The target was a DUF5329 domain-containing protein from Thiothrix, and the sequence used may represent a single domain of it. The binder was an 89-residue minibinder.

Target sequence: MQRRLGWVFGLWILWSVPAWASDYQQEIKHLLNYIKTTDCDYQRNGLTYTGSEAVVHVQRKYDYFQAKINSAEDFVRLCATKSELTGQAYQVQCPNQAKQTSAAWLLKELQQFRQ

Starting binder sequence: MKDYDKKLFNFLKKKVKKKGSKKVKKLFKKLEKSFKKGKVDVKILKKMLKATKNVKIKLVLIAFIKANENPKIDPNKLLVSLMLEFDDD

Structure prediction before any mutation:
Amino acid sequence: MQRRLGWVFGLWILWSVPAWASDYQQEIKHLLNYIKTTDCDYQRNGLTYTGSEAVVHVQRKYDYFQAKINSAEDFVRLCATKSELTGQAYQVQCPNQAKQTSAAWLLKELQQFRQ
Amino acid sequence: MKDYDKKLFNFLKKKVKKKGSKKVKKLFKKLEKSFKKGKVDVKILKKMLKATKNVKIKLVLIAFIKANENPKIDPNKLLVSLMLEFDDD
Repeated sequence: MQRRLGWVFGLWILWSVPAWASDYQQEIKHLLNYIKTTDCDYQRNGLTYTGSEAVVHVQRKYDYFQAKINSAEDFVRLCATKSELTGQAYQVQCPNQAKQTSAAWLLKELQQFRQ
Repeated sequence: MKDYDKKLFNFLKKKVKKKGSKKVKKLFKKLEKSFKKGKVDVKILKKMLKATKNVKIKLVLIAFIKANENPKIDPNKLLVSLMLEFDDD
């Protein structure tokens, strides 16, 4: 009969790694933490927020849009790009840097996270 | 008078009462006069938007103007968009 225990254990780990099947959910979790812990100013609707304040708003949009989100890019587009009411892009200003859009800031981090 | 106009008016009234400047409150009284006659006076809404520096009042005014100028926008989506942009305070 076979040497089954080592084979089954190794094969199960290699072929049942659901993490790559849910990679975008891990990517979204990373982006939410990236917002939460930033020392950059997050600018929305003419007001400035800390990262810990901004992530509360982004999480609220994530909860609302969750059924329409099938990628980290969907998350950025729907939850962290612009005001749904005014159409104005959210901005981020990090210390000693030029202002950039929240979308560009998050997509750069997403690209680095995927590396 | 549409139900979403009544909801937006009541929301605006609440925010103007709490946070409105004297100029914004004066304009709101003019808006209220026309509203009681069944009219949403978009010109007064736009004057209020120009006059206010309060972000929450601005957001309600933007929703109210869009609901009355753009017939393609679903007013229920405007109400949701307004709620999504509000901070809890």

The site on the target combined helical residues (H57, R60, K61, Y64, F65), strand residues (R44, L47, Y49) and loop residues (N45, S83 to T86, Y90). Every structure and outcome described here came from computation, not experiment. Each variant was compared with the reference, the best design up to that point.

## L84K and D87E

Binder L84, in helix 5, packed against target Y64 and F65, while binder D87, in the following loop, bonded to target R44 and Y49. In the L84K/D87E variant, the binder's predicted hold was far weaker. No reliable pose emerged, so neither substitution could be singled out.

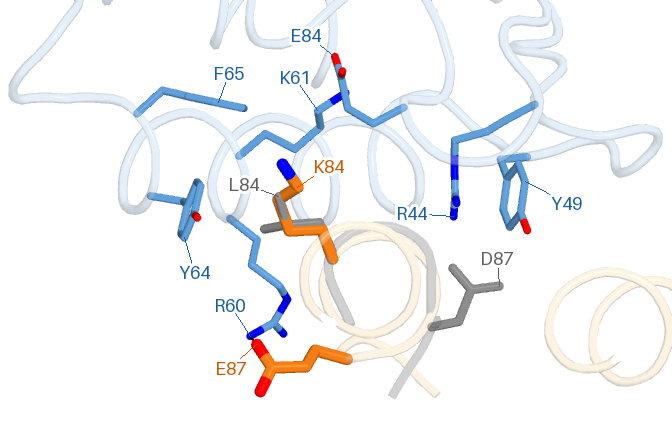
L84K and D87E near target R44, Y49, Y64 and F65, with old side chains gray, new ones orange and target residues blue. Each close-up shows one of several predicted models, with close polar atoms joined by dashes; a bond that most other predictions lack is treated as absent in the text.

## A63F and S81R

Binder A63, in helix 4, grazed target L85, and binder S81, in helix 5, lay against target E84 and L85. The A63F/S81R form was predicted to grip less tightly. The phenylalanine reached target L85, but the arginine lost it, possibly an unfavorable exchange.

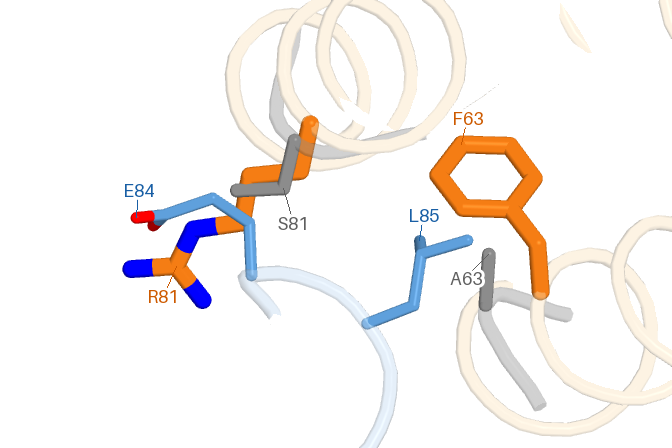
A63F and S81R beside target E84 and L85.

## A63L

Binder A63, at the edge of target L85, was next replaced alone. Predicted binding after A63L was much weaker. The leucine met target L85 while binder L59 lost that contact, suggesting that added bulk disturbed existing packing.

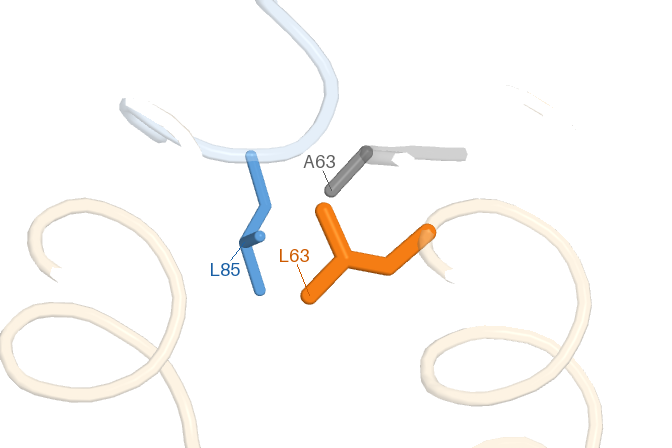
A63L beside target L85.

## L84P and F86Y

These substitutions replaced binder L84, which lay on target Y64 and F65, and binder F86, whose backbone bonded to target R60. In this variant, the modelled hold was essentially unchanged. The pose shifted: the proline only brushed target R60, the tyrosine met target E53, and binder D74 and K77 engaged target Y64. The new contacts may have offset the losses.

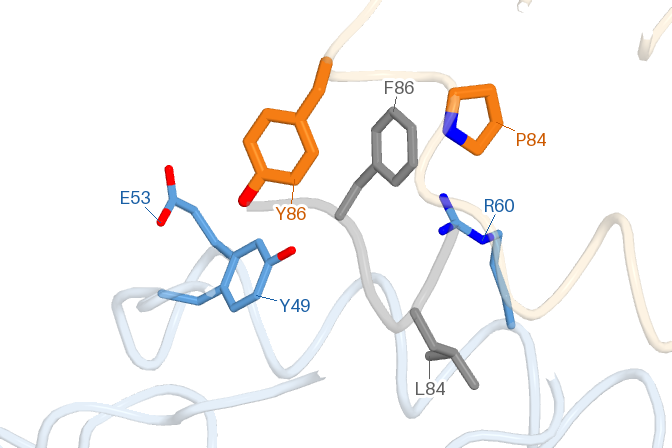
L84P and F86Y with target Y49, E53 and R60, the old binder overlaid on the new pose.

## S81Q

Binder S81 rested against target E84 and L85. The S81Q form was predicted to grip more tightly and became the reference. Glutamine kept the same partners, and its longer, neutral side chain may have fitted this loop more closely.

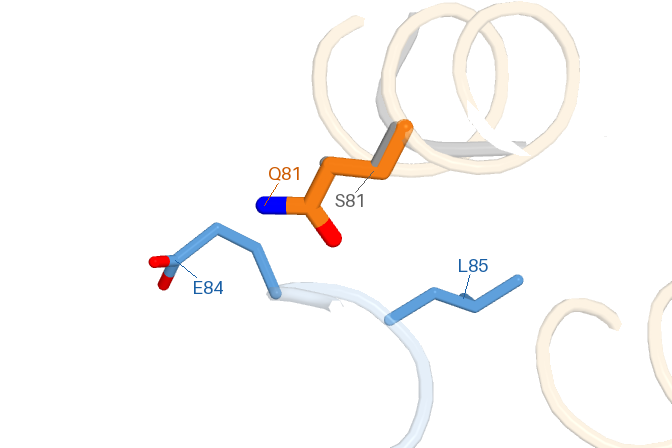
S81Q beside target E84 and L85.

## Q81L and L84D

Binder Q81 contacted target E84 and L85, while binder L84 packed on target Y64 and made backbone hydrogen bonds to target H57 and R60. Computed binding after Q81L and L84D was far weaker, with no dependable pose. As with L84K, a charge beside the aromatic residues may have been costly, though neither was tested alone.

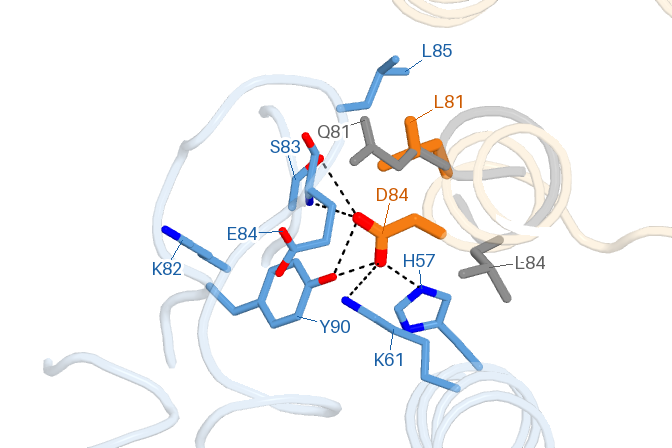
Q81L and L84D near target H57, K61, E84 and L85.

## V80F and M83V

In helix 5, binder V80 packed on target Y64 and binder M83 skimmed target R60. In the V80F/M83V variant, the predicted hold was much weaker. The phenylalanine additionally reached target K61, while binder E85 lost its salt bridge to that lysine. The ring may have crowded this pairing, although M83V could also have contributed.

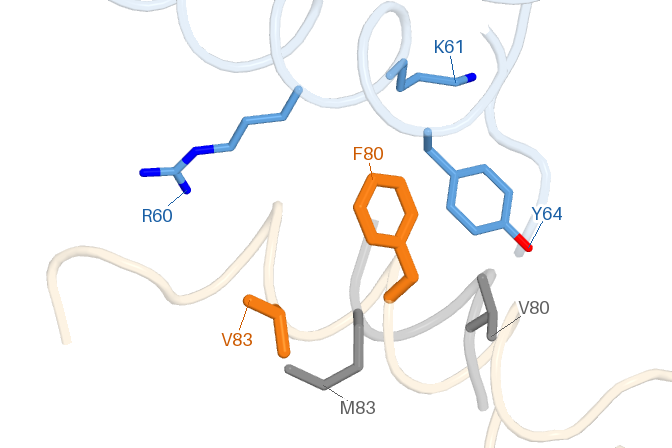
V80F and M83V with target R60, K61 and Y64.

## K66L and D87E

Binder K66, in helix 4, hydrogen-bonded to the backbone of target L85, and binder D87 engaged target R44 and Y49. The K66L/D87E form was predicted to grip far less tightly. Leucine cannot donate a side-chain hydrogen bond, and the longer glutamate kept target R44 but lost Y49. Either loss could have mattered.

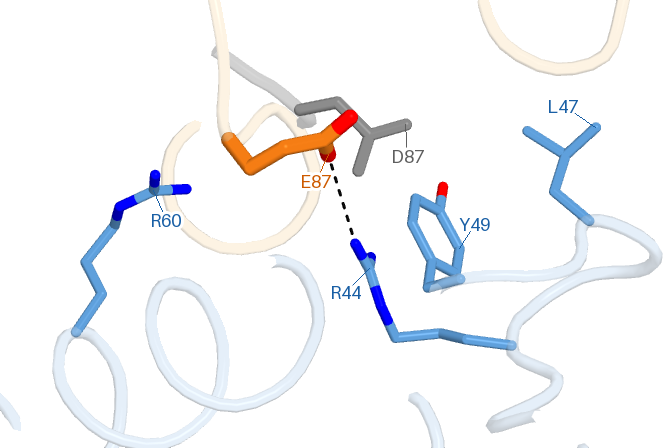
D87E with target R44, L47, Y49 and R60.

## L84A

Binder L84, lying on target Y64 with its backbone bonded to target H57 and R60, was now changed alone. Modelled binding after L84A was much weaker. Alanine made only glancing contacts, and binder E85 lost target K61 and S83. The leucine probably both covered the aromatic surface and helped position its neighbor.

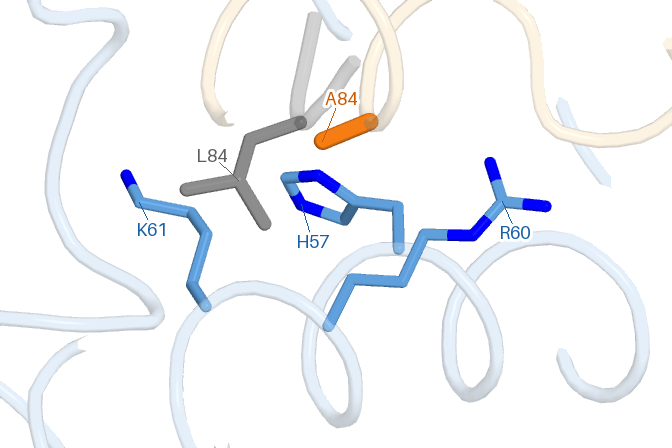
L84A with target H57, R60 and K61, the old binder overlaid on the new pose.

## L59A

Binder L59, in helix 4, packed against target L85. In the L59A variant, the predicted hold was weaker. Alanine scarcely reached that residue, and binder I62 and K66 lost it too, suggesting that L59 helped seat the helix.

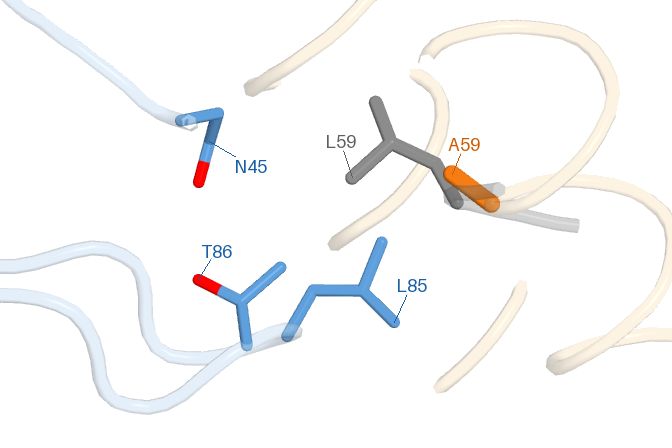
L59A near target N45, L85 and T86.

## F64M and K77I

Neither binder F64, in helix 4, nor binder K77, in helix 5, had a lasting target contact. The F64M/K77I form was predicted to grip more tightly, and both substitutions entered the reference. Neither new residue engaged the target steadily, though binder K66 gained packing on target L85. The effect was perhaps indirect and could not be assigned to either substitution.

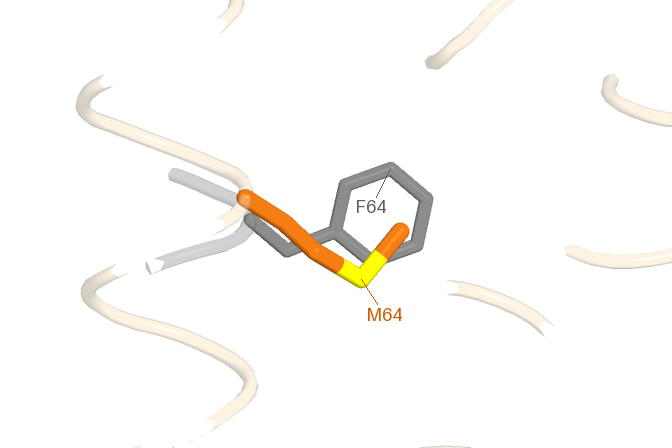
F64M, with no target residue near enough to draw.

## Q81D

Binder Q81 still lay against target E84 and L85. Predicted binding after Q81D was weaker. In a shifted pose, the aspartate formed a salt bridge with target R44 and hydrogen bonds with target S83 and Y90, much as binder E85 had done. These gains apparently did not repay losses elsewhere, including binder V80's contact with target Y64.

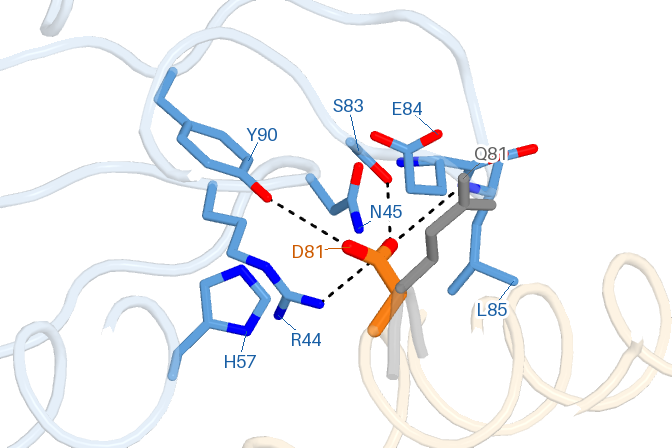
Q81D with target R44, S83, E84, L85 and Y90, the old binder overlaid on the new pose.

## Q81D and L84A

Binder Q81 touched target E84 and L85, and binder L84 now packed against target R60, K61, Y64 and F65. In the Q81D/L84A variant, the computed hold was far weaker. The pose moved, the aspartate paired with target K61 in place of binder E85, and the alanine touched only target H57. Losing the leucine probably compounded the cost of Q81D.

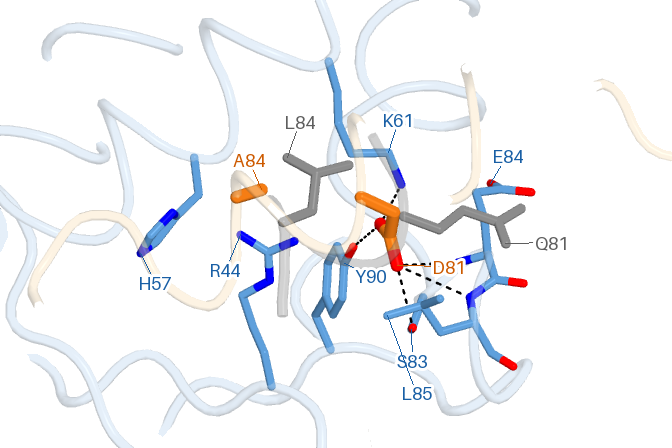
Q81D and L84A near target H57, K61, S83 and Y90, the old binder overlaid on the new pose.

## M83E and L84A

Binder M83 lightly touched target R60, beside binder L84 and its contacts along the target helix. The M83E/L84A form was predicted to grip less tightly. The binder shifted, and the glutamate bonded to target R60 through its backbone without forming a salt bridge. The alanine reached only target H57, so lost packing plausibly contributed.

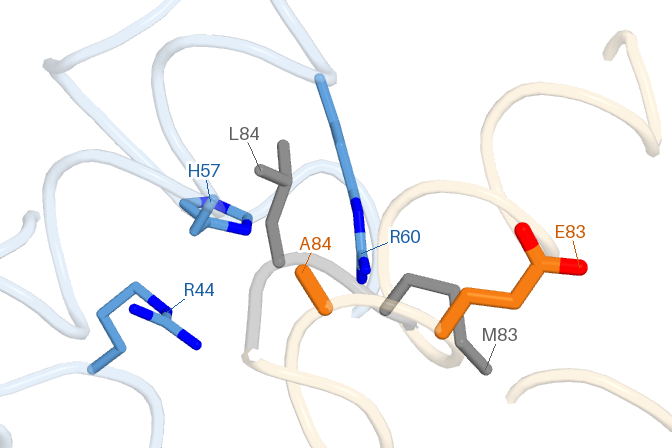
M83E and L84A with target R44, H57 and R60, the old binder overlaid on the new pose.

## K39F

Binder K39 sat in a loop with no persistent target contact. Modelled binding after K39F was about the same. Phenylalanine likewise made none, consistent with a position outside the interface.

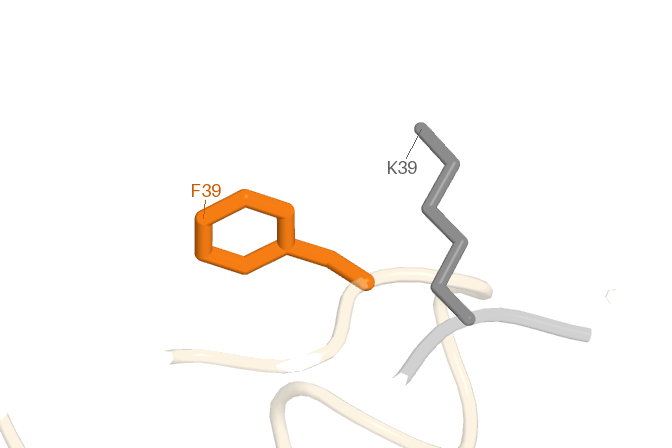
K39F, with no target residue in drawing range.

## L84A in the updated reference

Binder L84, packed on target R60, K61, Y64 and F65, was again shortened alone. In this L84A variant, the predicted hold was much weaker. The pose shifted, and alanine bonded through its backbone to target R44 and H57 but left the aromatic pair. Backbone bonds seemed a poor replacement for that packing.

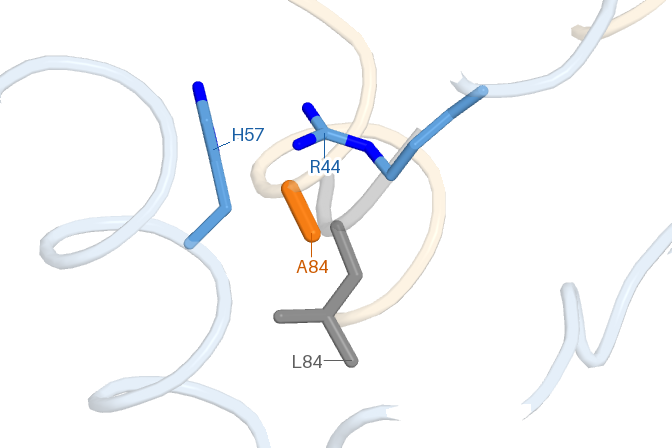
L84A with target R44 and H57, the old binder overlaid on the new pose.

## M83E

Binder M83 made only marginal contact with target R60. The M83E form was predicted to grip far less tightly. Despite its opposite charge, the glutamate only grazed that arginine, and in a shifted pose binder V80 and L84 both lost target Y64. That displacement may have caused the decline, but the contacts did not explain why M83E and L84A each fared worse alone than together.

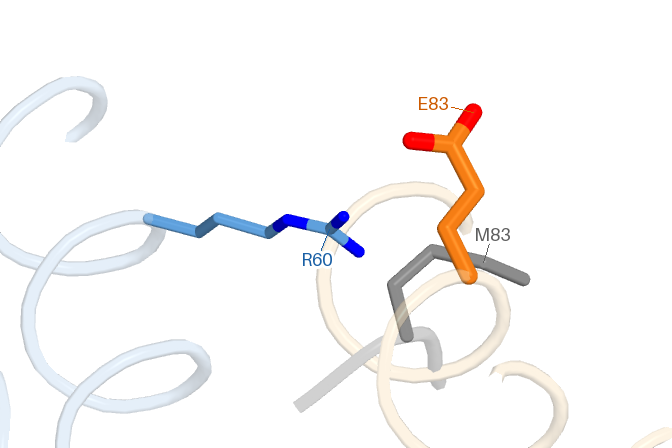
M83E beside target R60, the old binder overlaid on the new pose.

## I57V

Binder I57, in helix 4, had no steady partner on the target. Computed binding after I57V was essentially the same. Valine had none either, so the missing methyl group probably mattered little.

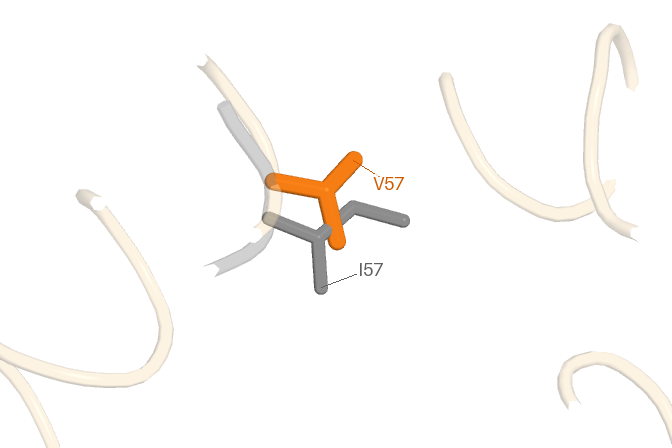
I57V, with no target residue close enough to show.

## L59M

Binder L59 rested on target L85. In the L59M variant, the predicted hold was weaker. Methionine kept that contact and reached target N45, but binder K66 no longer packed on target L85. With alanine also disfavored, leucine's size and branched shape appeared to suit this position.

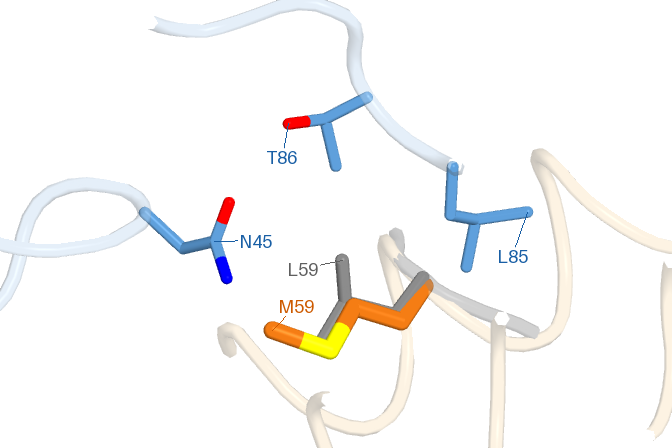
L59M near target N45, L85 and T86.

## What the predictions favored

The best design carried S81Q, F64M and K77I. It was predicted to bind far better than the start, with a confidently modelled interface.

Final binder sequence: MKDYDKKLFNFLKKKVKKKGSKKVKKLFKKLEKSFKKGKVDVKILKKMLKATKNVKIKLVLIAMIKANENPKIDPNILLVQLMLEFDDD

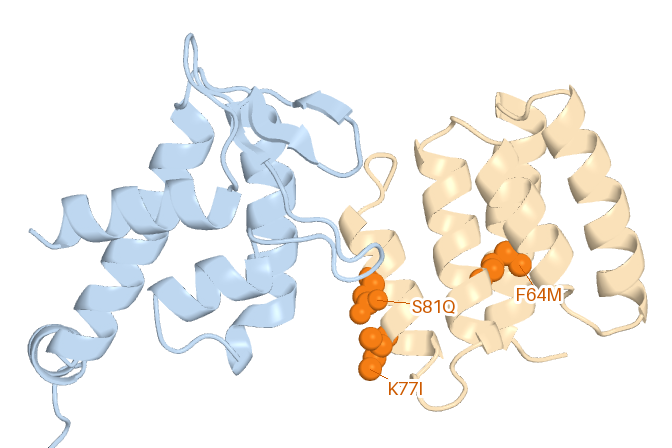
The final complex, with the target pale blue, the binder pale orange and the side chains that differ from the start as orange spheres.

The predictions favored a binder that surrounded target L85 with nonpolar side chains, namely binder L59, I62 and L82, while binder K66 bonded to its backbone and a neutral glutamine at binder position 81 lay alongside. Binder V80 and L84 covered target Y64, with L84 also reaching F65, and binder V55 covered target L47. Acidic residues supplied the polar network: binder E85, never substituted, engaged target R44, K61, N45 and Y90, and binder D87 engaged target R44 and Y49.

On the binder, the predictions disfavored leucine at 63, alanine or methionine at 59, and alanine at 84, although proline at 84 was tolerated alongside F86Y in a different pose. Charge at 84 and substitutions at 66, 80 and 87 fared poorly, but were tested only in pairs. Despite the site's basic residues, further acids at binder positions 81 or 83 shifted the pose and weakened predicted binding, so preserving the existing packing was favored over adding charge.